Designing a minibinder against a putative addiction module antidote protein from Bifidobacteriaceae

Target sequence: MVKTREFDIQNYLTDPESIIYFLNAALEANDAHFFTQALGEVAKSEGMTKLAQRSGIPRESLYQILSGKGNPRLDTLMRVLDNLGFSLSLRPLEENEEETSKDHKNKEGIVYKEPAYA

Starting binder sequence: SEVIEEIRKIFEENPEPFFKLLILSDGTRLILIRSSNGRYVIQLIKGGTVYRISSSDLEKALKSLEEILEEQ

Folding the sequences together gives this model.
């Protein structure tokens, strides 16, 4: 039986692994406004005032930038990520780095797998 | 399965973009995402592995989830 409880995400973004898993899931959605909104949730969990102090971005500006309604510049997003302790990296879409020529899953759902750390 | 049907209902009953955290009865955490560009993302941790499912087709995403949940 599935419990369909909607949790306050702030109660689950207190642990570094949960934060990075959440941000990576949001990136997988490939939606810039959604990602900035997800970053906003992480910024709230870390403390918006602390982030403002470390980044030099006024707190009210952070709320606007990370609301999902703004369109922040790339350098702003990278600065926010850096001050949260994260960096961006790139991964090929729907292709893996296998050298073999068989890839029969391009048109199905994609399952990405990585090790988890407790 | 019962889990798959519940998750299908969540996506079908919430057509606007959202993210939700669910906890299954065995403690497994799921992240469900529906993006504004029509993508479905389901992420879970099982057996020390992070699985991140992505598709524009809900049924394909649910099939992948079902296969993962049925793994031993």

All structures and effects on binding described here were computed, not measured.

1. The first variant changed the binder's leucine 21 to valine, serine 35 to alanine and threonine 49 to tryptophan, and was predicted to strengthen binding. Val21, in the first strand, stayed against target Phe7 and Tyr12 and added backbone hydrogen bonding to Phe7. Ala35 reached target Phe34, while the broad ring of Trp49 extended a contact with target Lys113 to Glu114 and Pro115. Any of these could have helped, and all were carried forward.

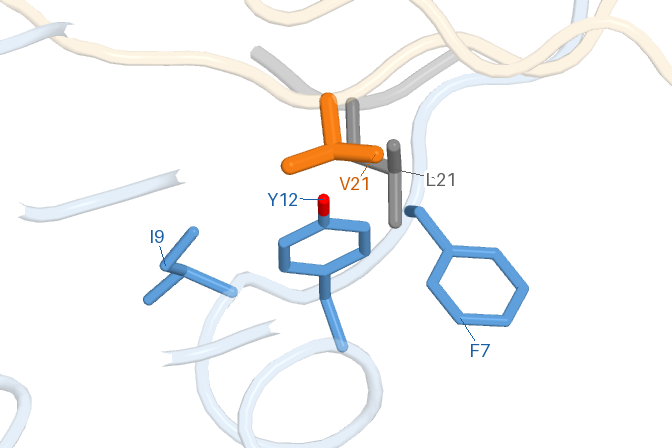
Leucine 21 to valine beside target Phe7, Ile9 and Tyr12, with the old side chain gray, the new one orange and target residues blue. These views use one predicted model apiece and draw its polar contacts as dashes; the text follows the consensus of the predictions, so the two can differ.

2. With phenylalanine 19 to tyrosine, serine 55 to proline and isoleucine 68 to methionine, the modelled interface deteriorated. Tyr19 hydrogen-bonded to target Glu41 and met Ile9, but left Gln37 and Ala38, and Met68 settled against target Val111. Proline may have distorted the fourth strand, since nearby Lys60 lost its backbone bond to target Gly109.

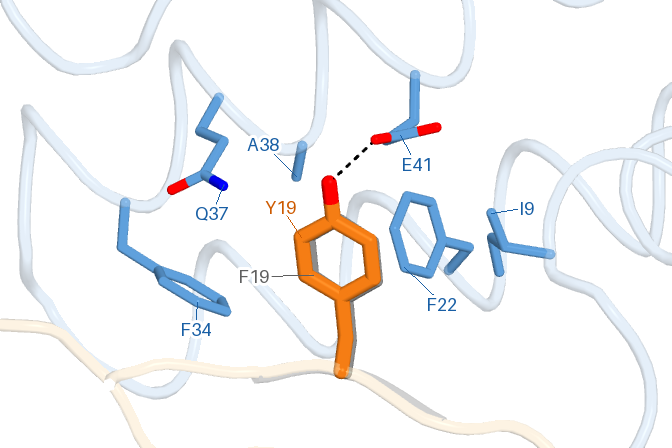
Phenylalanine 19 to tyrosine among target Ile9, Phe22, Phe34, Gln37, Ala38 and Glu41.

3. Valine 3 to isoleucine, glutamate 6 to aspartate and isoleucine 45 to valine were together predicted to be tolerated, and the current lead stayed. Ile3 still touched target Val2, and Val45 still touched target Tyr21. The shorter Asp6 gave up a hydrogen bond to target Thr4 and leaned on Val2 instead, at no evident net cost.

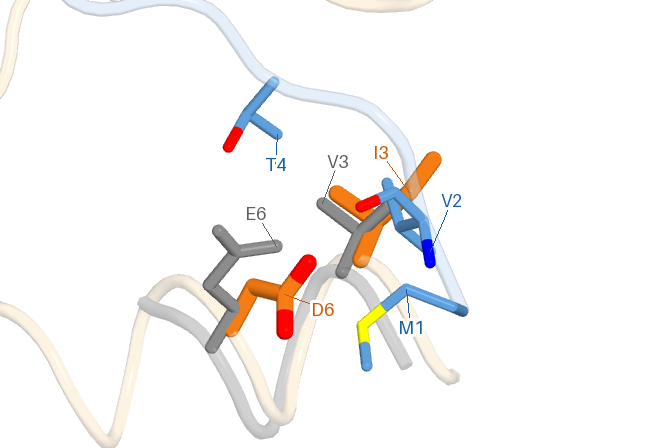
Glutamate 6 to aspartate and valine 3 to isoleucine near target Met1, Val2 and Thr4.

4. The variant carrying leucine 22 to tryptophan, tyrosine 51 to lysine and lysine 63 to valine came out behind in the prediction. Trp22 added contact with target Thr4, but Val63 no longer reached target Glu108. Lys51 put a positive charge beside target Lys113, where an aromatic ring had lain, and the binder's Trp49 lost Lys113 and Glu114. Repulsion was a plausible contributor.

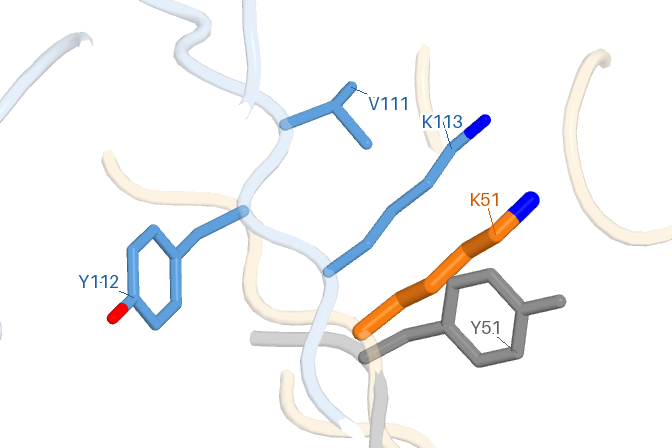
Tyrosine 51 to lysine beside target Val111, Tyr112 and Lys113.

5. Isoleucine 33 to tyrosine, alanine 35 to isoleucine and isoleucine 53 to aspartate were predicted to be severely damaging, leaving no reliable model of the complex. In the current lead, Ile33 and Ala35 in the second strand sat against target Phe34, with Ala25 and Asp31 alongside, so larger residues may not have fitted. Asp53, a residue poorly suited to strands, could also have unsettled the binder's sheet.

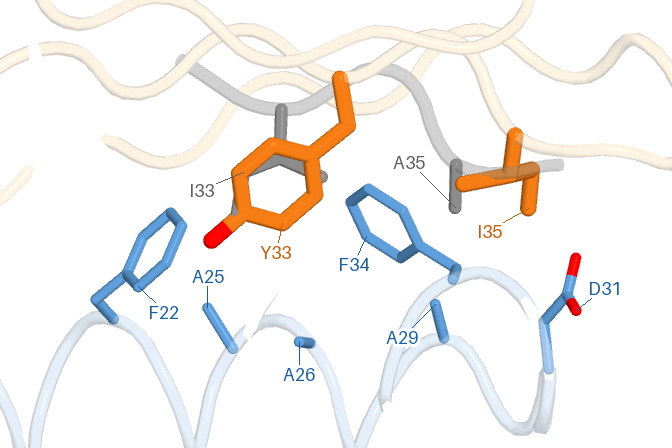
Isoleucine 33 to tyrosine and alanine 35 to isoleucine with target Phe22, Ala25, Ala26, Ala29, Asp31 and Phe34.

6. Combining glutamate 6 to aspartate, phenylalanine 19 to asparagine and isoleucine 33 to valine was predicted to weaken binding. Asp6 lost the bond to target Thr4, and Asn19 kept only target Phe22 and Phe34. Val33 retained its partners, but the binder's Ala35 slipped off target Phe34, and its Val41 and Arg52 off target Ala25. Looser packing against the target's helices may have been the cost.

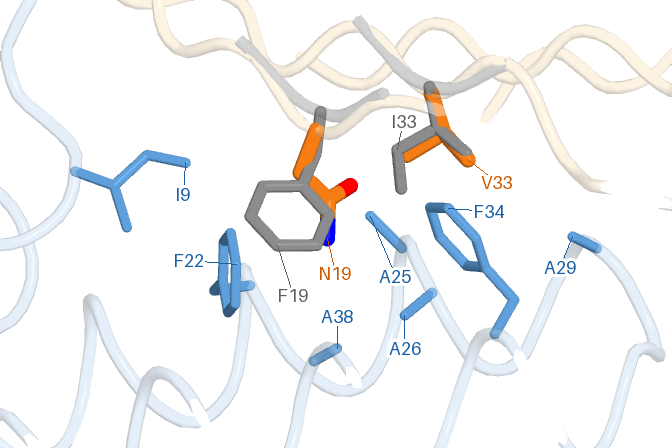
Phenylalanine 19 to asparagine and isoleucine 33 to valine with target Ile9, Phe22, Ala25, Ala26, Ala29, Phe34 and Ala38.

7. Alanine 35 to tyrosine, arginine 39 to serine and arginine 52 to proline came out far behind, and the prediction could not place the binder with confidence. Arg39 had only grazed the target, but Arg52 had formed a salt bridge with target Glu114 and paired its backbone with Tyr112. Proline has neither the charge nor the amide hydrogen for that role. Tyr35 may also have crowded target Phe34.

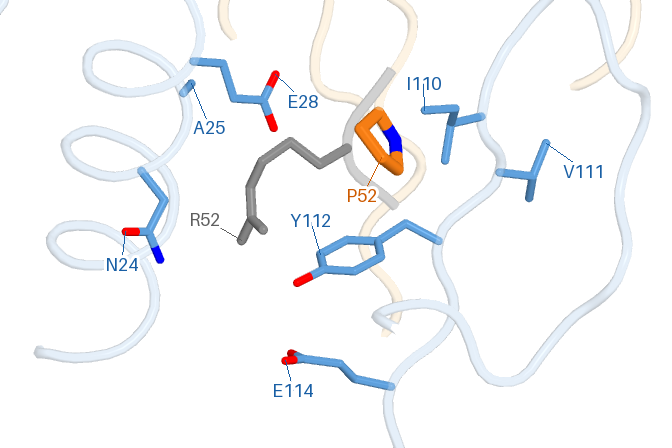
Arginine 52 to proline among target Asn24, Ala25, Glu28, Ile110, Val111, Tyr112 and Glu114.

8. Phenylalanine 19 to serine, on its own, was predicted to be advantageous and gave the new lead. The ring had touched target Phe22, Phe34, Gln37, Ala38 and Glu41, whereas serine kept only Phe22, so the contacts did not explain the gain. Perhaps the ring had been an awkward fit. Asparagine was also smaller, but its variant carried other mutations and offered no clean comparison.

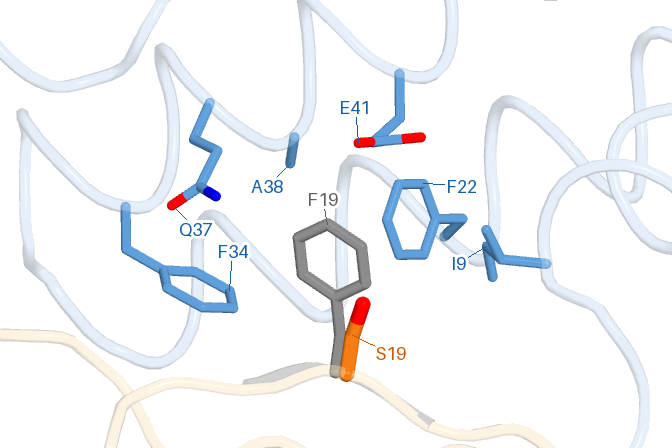
Phenylalanine 19 to serine with target Ile9, Phe22, Phe34, Gln37, Ala38 and Glu41.

9. Glutamate 6 to methionine, serine 25 to glutamine and aspartate 57 to leucine left predicted binding essentially unchanged and were not kept. Met6 only brushed target Val2, Gln25 lost the backbone bond that serine had made to target Lys3, and Leu57 found no lasting partner. These peripheral contacts seemed to carry little weight.

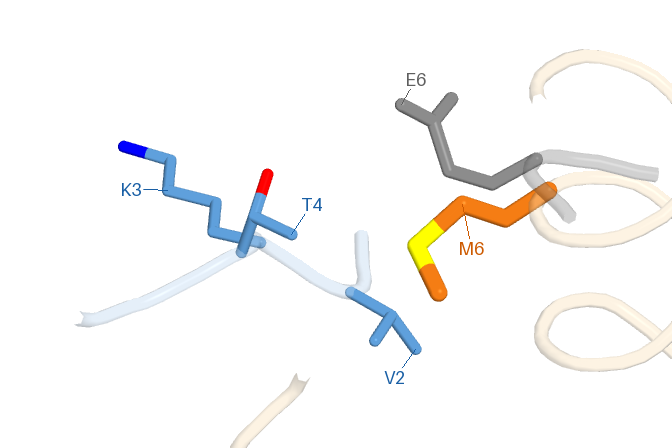
Glutamate 6 to methionine near target Val2, Lys3 and Thr4.

10. With glutamate 6 to lysine, arginine 29 to glutamate and glutamate 67 to lysine, the modelled interface improved, and this variant became the current lead. Lys6 hydrogen-bonded to target Thr4, and Glu29 to target Tyr12, which arginine had scarcely reached. In the second helix, Lys67 replaced a repulsion from target Glu108 with a salt bridge. Each charge reversal made chemical sense, though none was tested alone.

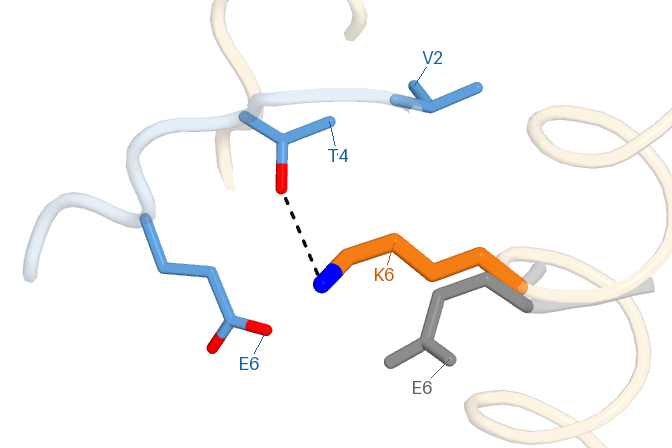
Glutamate 6 to lysine beside target Val2, Thr4 and Glu6.

11. Glutamate 71 to leucine was neutral in the prediction and was not adopted. Neither side chain, at the binder's C-terminal end, held any persistent contact with the target, so the added hydrophobic surface presumably had nothing to bury against.

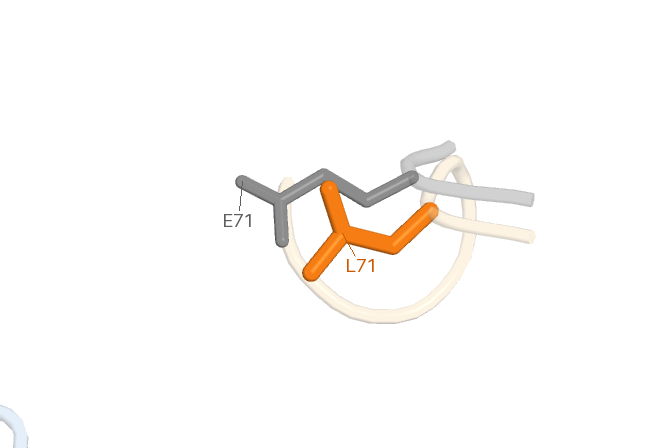
Glutamate 71 to leucine, with no target residue close enough to be drawn.

12. Isoleucine 7 to valine, serine 36 to threonine and glutamine 43 to alanine came out ahead in the prediction, and all were retained. Thr36 kept the loop's backbone bond to target Asp31 and added contact with His33, plausibly through its extra methyl group. Ala43 gave up a hydrogen bond to the backbone of target Tyr21, which was apparently dispensable. Position 7 lay off the interface before and after.

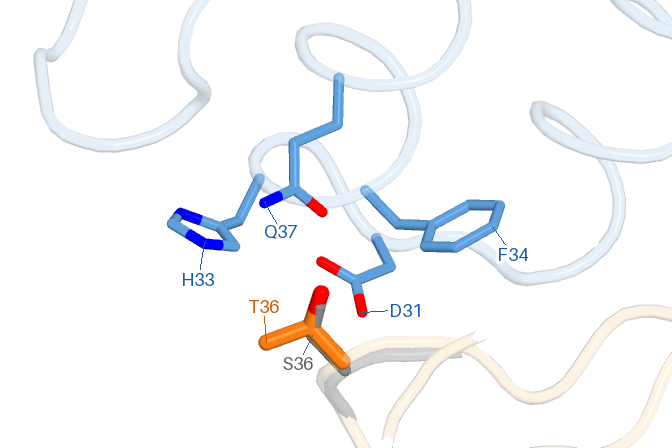
Serine 36 to threonine beside target Asp31, His33, Phe34 and Gln37.

13. Valine 41 to isoleucine, valine 50 to alanine and isoleucine 68 to methionine were predicted to weaken binding. Ile41 met the same target residues as valine, Ala25, Glu28 and Ala29, and Met68 again reached target Val111. Ala50 kept its backbone pairing but lost target Ala116, and the binder's Asn37 lost its bond to target Asn30. Thinner packing at position 50 or crowding at 41 could have been responsible.

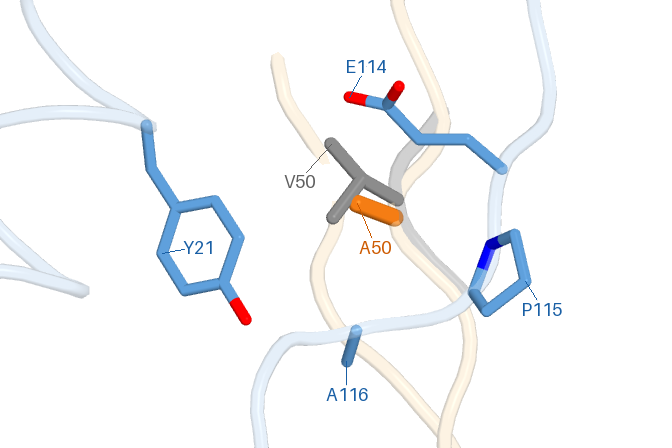
Valine 50 to alanine with target Tyr21, Glu114, Pro115 and Ala116.

14. After valine 21 to glutamine, leucine 22 to arginine and lysine 67 to threonine, the modelled interface deteriorated sharply. Gln21 lost both packing and backbone bonding with target Phe7. Arg22 left target Glu6 despite its complementary charge, and the binder's Lys6 lost its salt bridge to that residue. Thr67 offered target Glu108 a hydrogen bond in place of a salt bridge. The first strand seemed to have partly peeled away from the target.

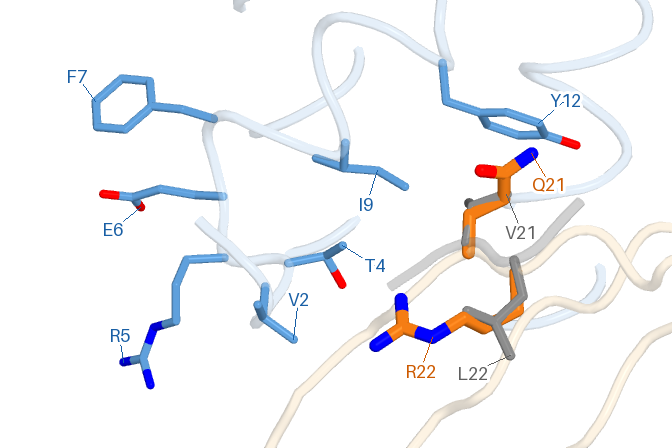
Valine 21 to glutamine and leucine 22 to arginine with target Val2, Thr4, Arg5, Glu6, Phe7, Ile9 and Tyr12.

15. Glutamate 29 to alanine, valine 41 to phenylalanine and lysine 67 to arginine were predicted to be highly damaging, and no trustworthy binding mode emerged. Alanine could not repeat the hydrogen bond from Glu29 to target Tyr12, whereas Arg67 at least preserved the charge. Val41 had lain against the target helix at Ala25 and Ala29, where a phenyl ring would probably have clashed.

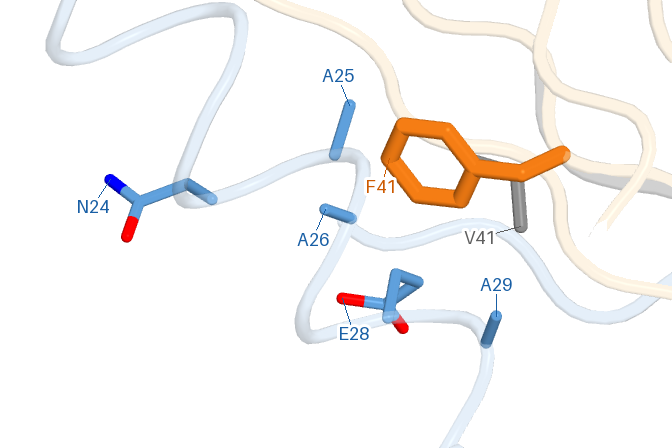
Valine 41 to phenylalanine, laid onto the earlier design's pose, with target Asn24, Ala25, Ala26, Glu28 and Ala29.

16. Lysine 60 to isoleucine made no appreciable difference to predicted binding, so the current lead stood. Isoleucine still rested against target Lys107 and Glu108, although the backbone bond to Gly109 was lost. Neither that bond nor the charge at this position appeared essential.

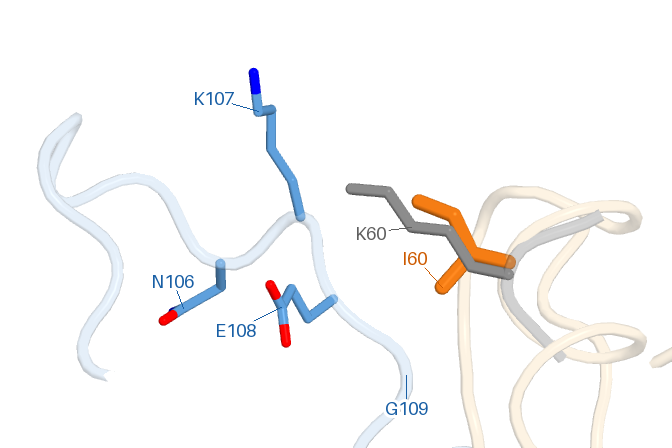
Lysine 60 to isoleucine beside target Asn106, Lys107, Glu108 and Gly109.

17. Lysine 20 to methionine, isoleucine 31 to glutamine and lysine 67 to methionine fell far behind in the prediction. The methionines removed the salt bridges to target Glu6 and Glu108, respectively. Gln31 hydrogen-bonded to target Tyr12 but abandoned Tyr21 and Phe22, against which isoleucine had nestled. Both the lost charge pairs and the polar group in an aromatic patch probably mattered, though their effects could not be separated.

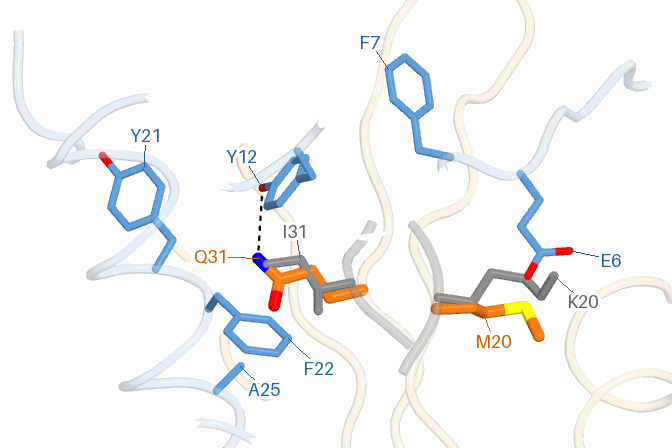
Isoleucine 31 to glutamine and lysine 20 to methionine with target Glu6, Phe7, Tyr12, Tyr21, Phe22 and Ala25.

The best design was variant 12, which also inherited the mutations of variants 1, 8 and 10. It came out far ahead of the starting binder, with a confidently predicted interface.

Final binder sequence: SEVIEKVRKIFEENPEPFSKVLILSDGTELILIRATNGRYVIALIKGGWVYRISSSDLEKALKSLEKILEEQ

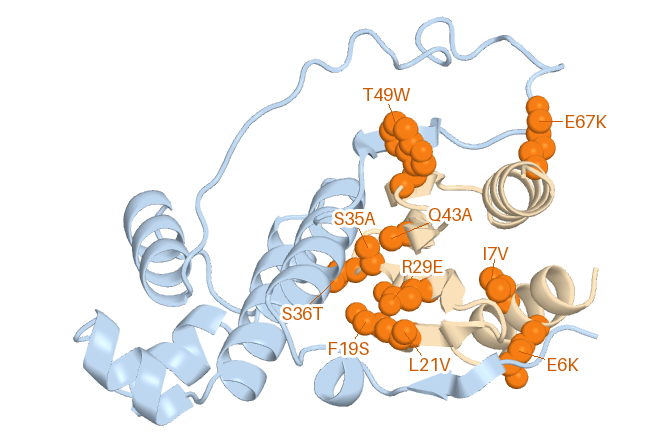
The whole final complex, with the target pale blue, the binder pale orange and side chains that differ from the start as orange spheres.

The predictions favored a binder whose sheet paired with the target at both edges. Val21 and Ile23 bonded to the backbone of target Phe7 and Arg5, while Val50, Arg52 and Ser54 bonded to target Glu114, Tyr112 and Ile110. Beside that pairing, aromatic residues at binder positions 49 and 51 lay along target Lys113.

Across the sheet, the favored side chains were compact and hydrophobic: Val21 and Ile31 against the target's aromatic residues, and Ile33, Ala35 and Val41 against its helices around Ala25, Ala29 and Phe34. Serine was preferred to phenylalanine at binder position 19, the only gain traced to a single mutation. Around this core, the best design placed Lys6 and Lys20 by target Glu6, Lys67 by target Glu108, Arg52 by target Glu28 and Glu114, Glu29 by target Tyr12, and Thr36 by target His33.

With the caveat that these mutations were tested in groups, the predictions argued against added bulk at binder positions 33, 35 and 41, polar residues at 21 and 31, proline in the fourth strand, a positive charge at 51, and removing the lysines that paired with the target's glutamates.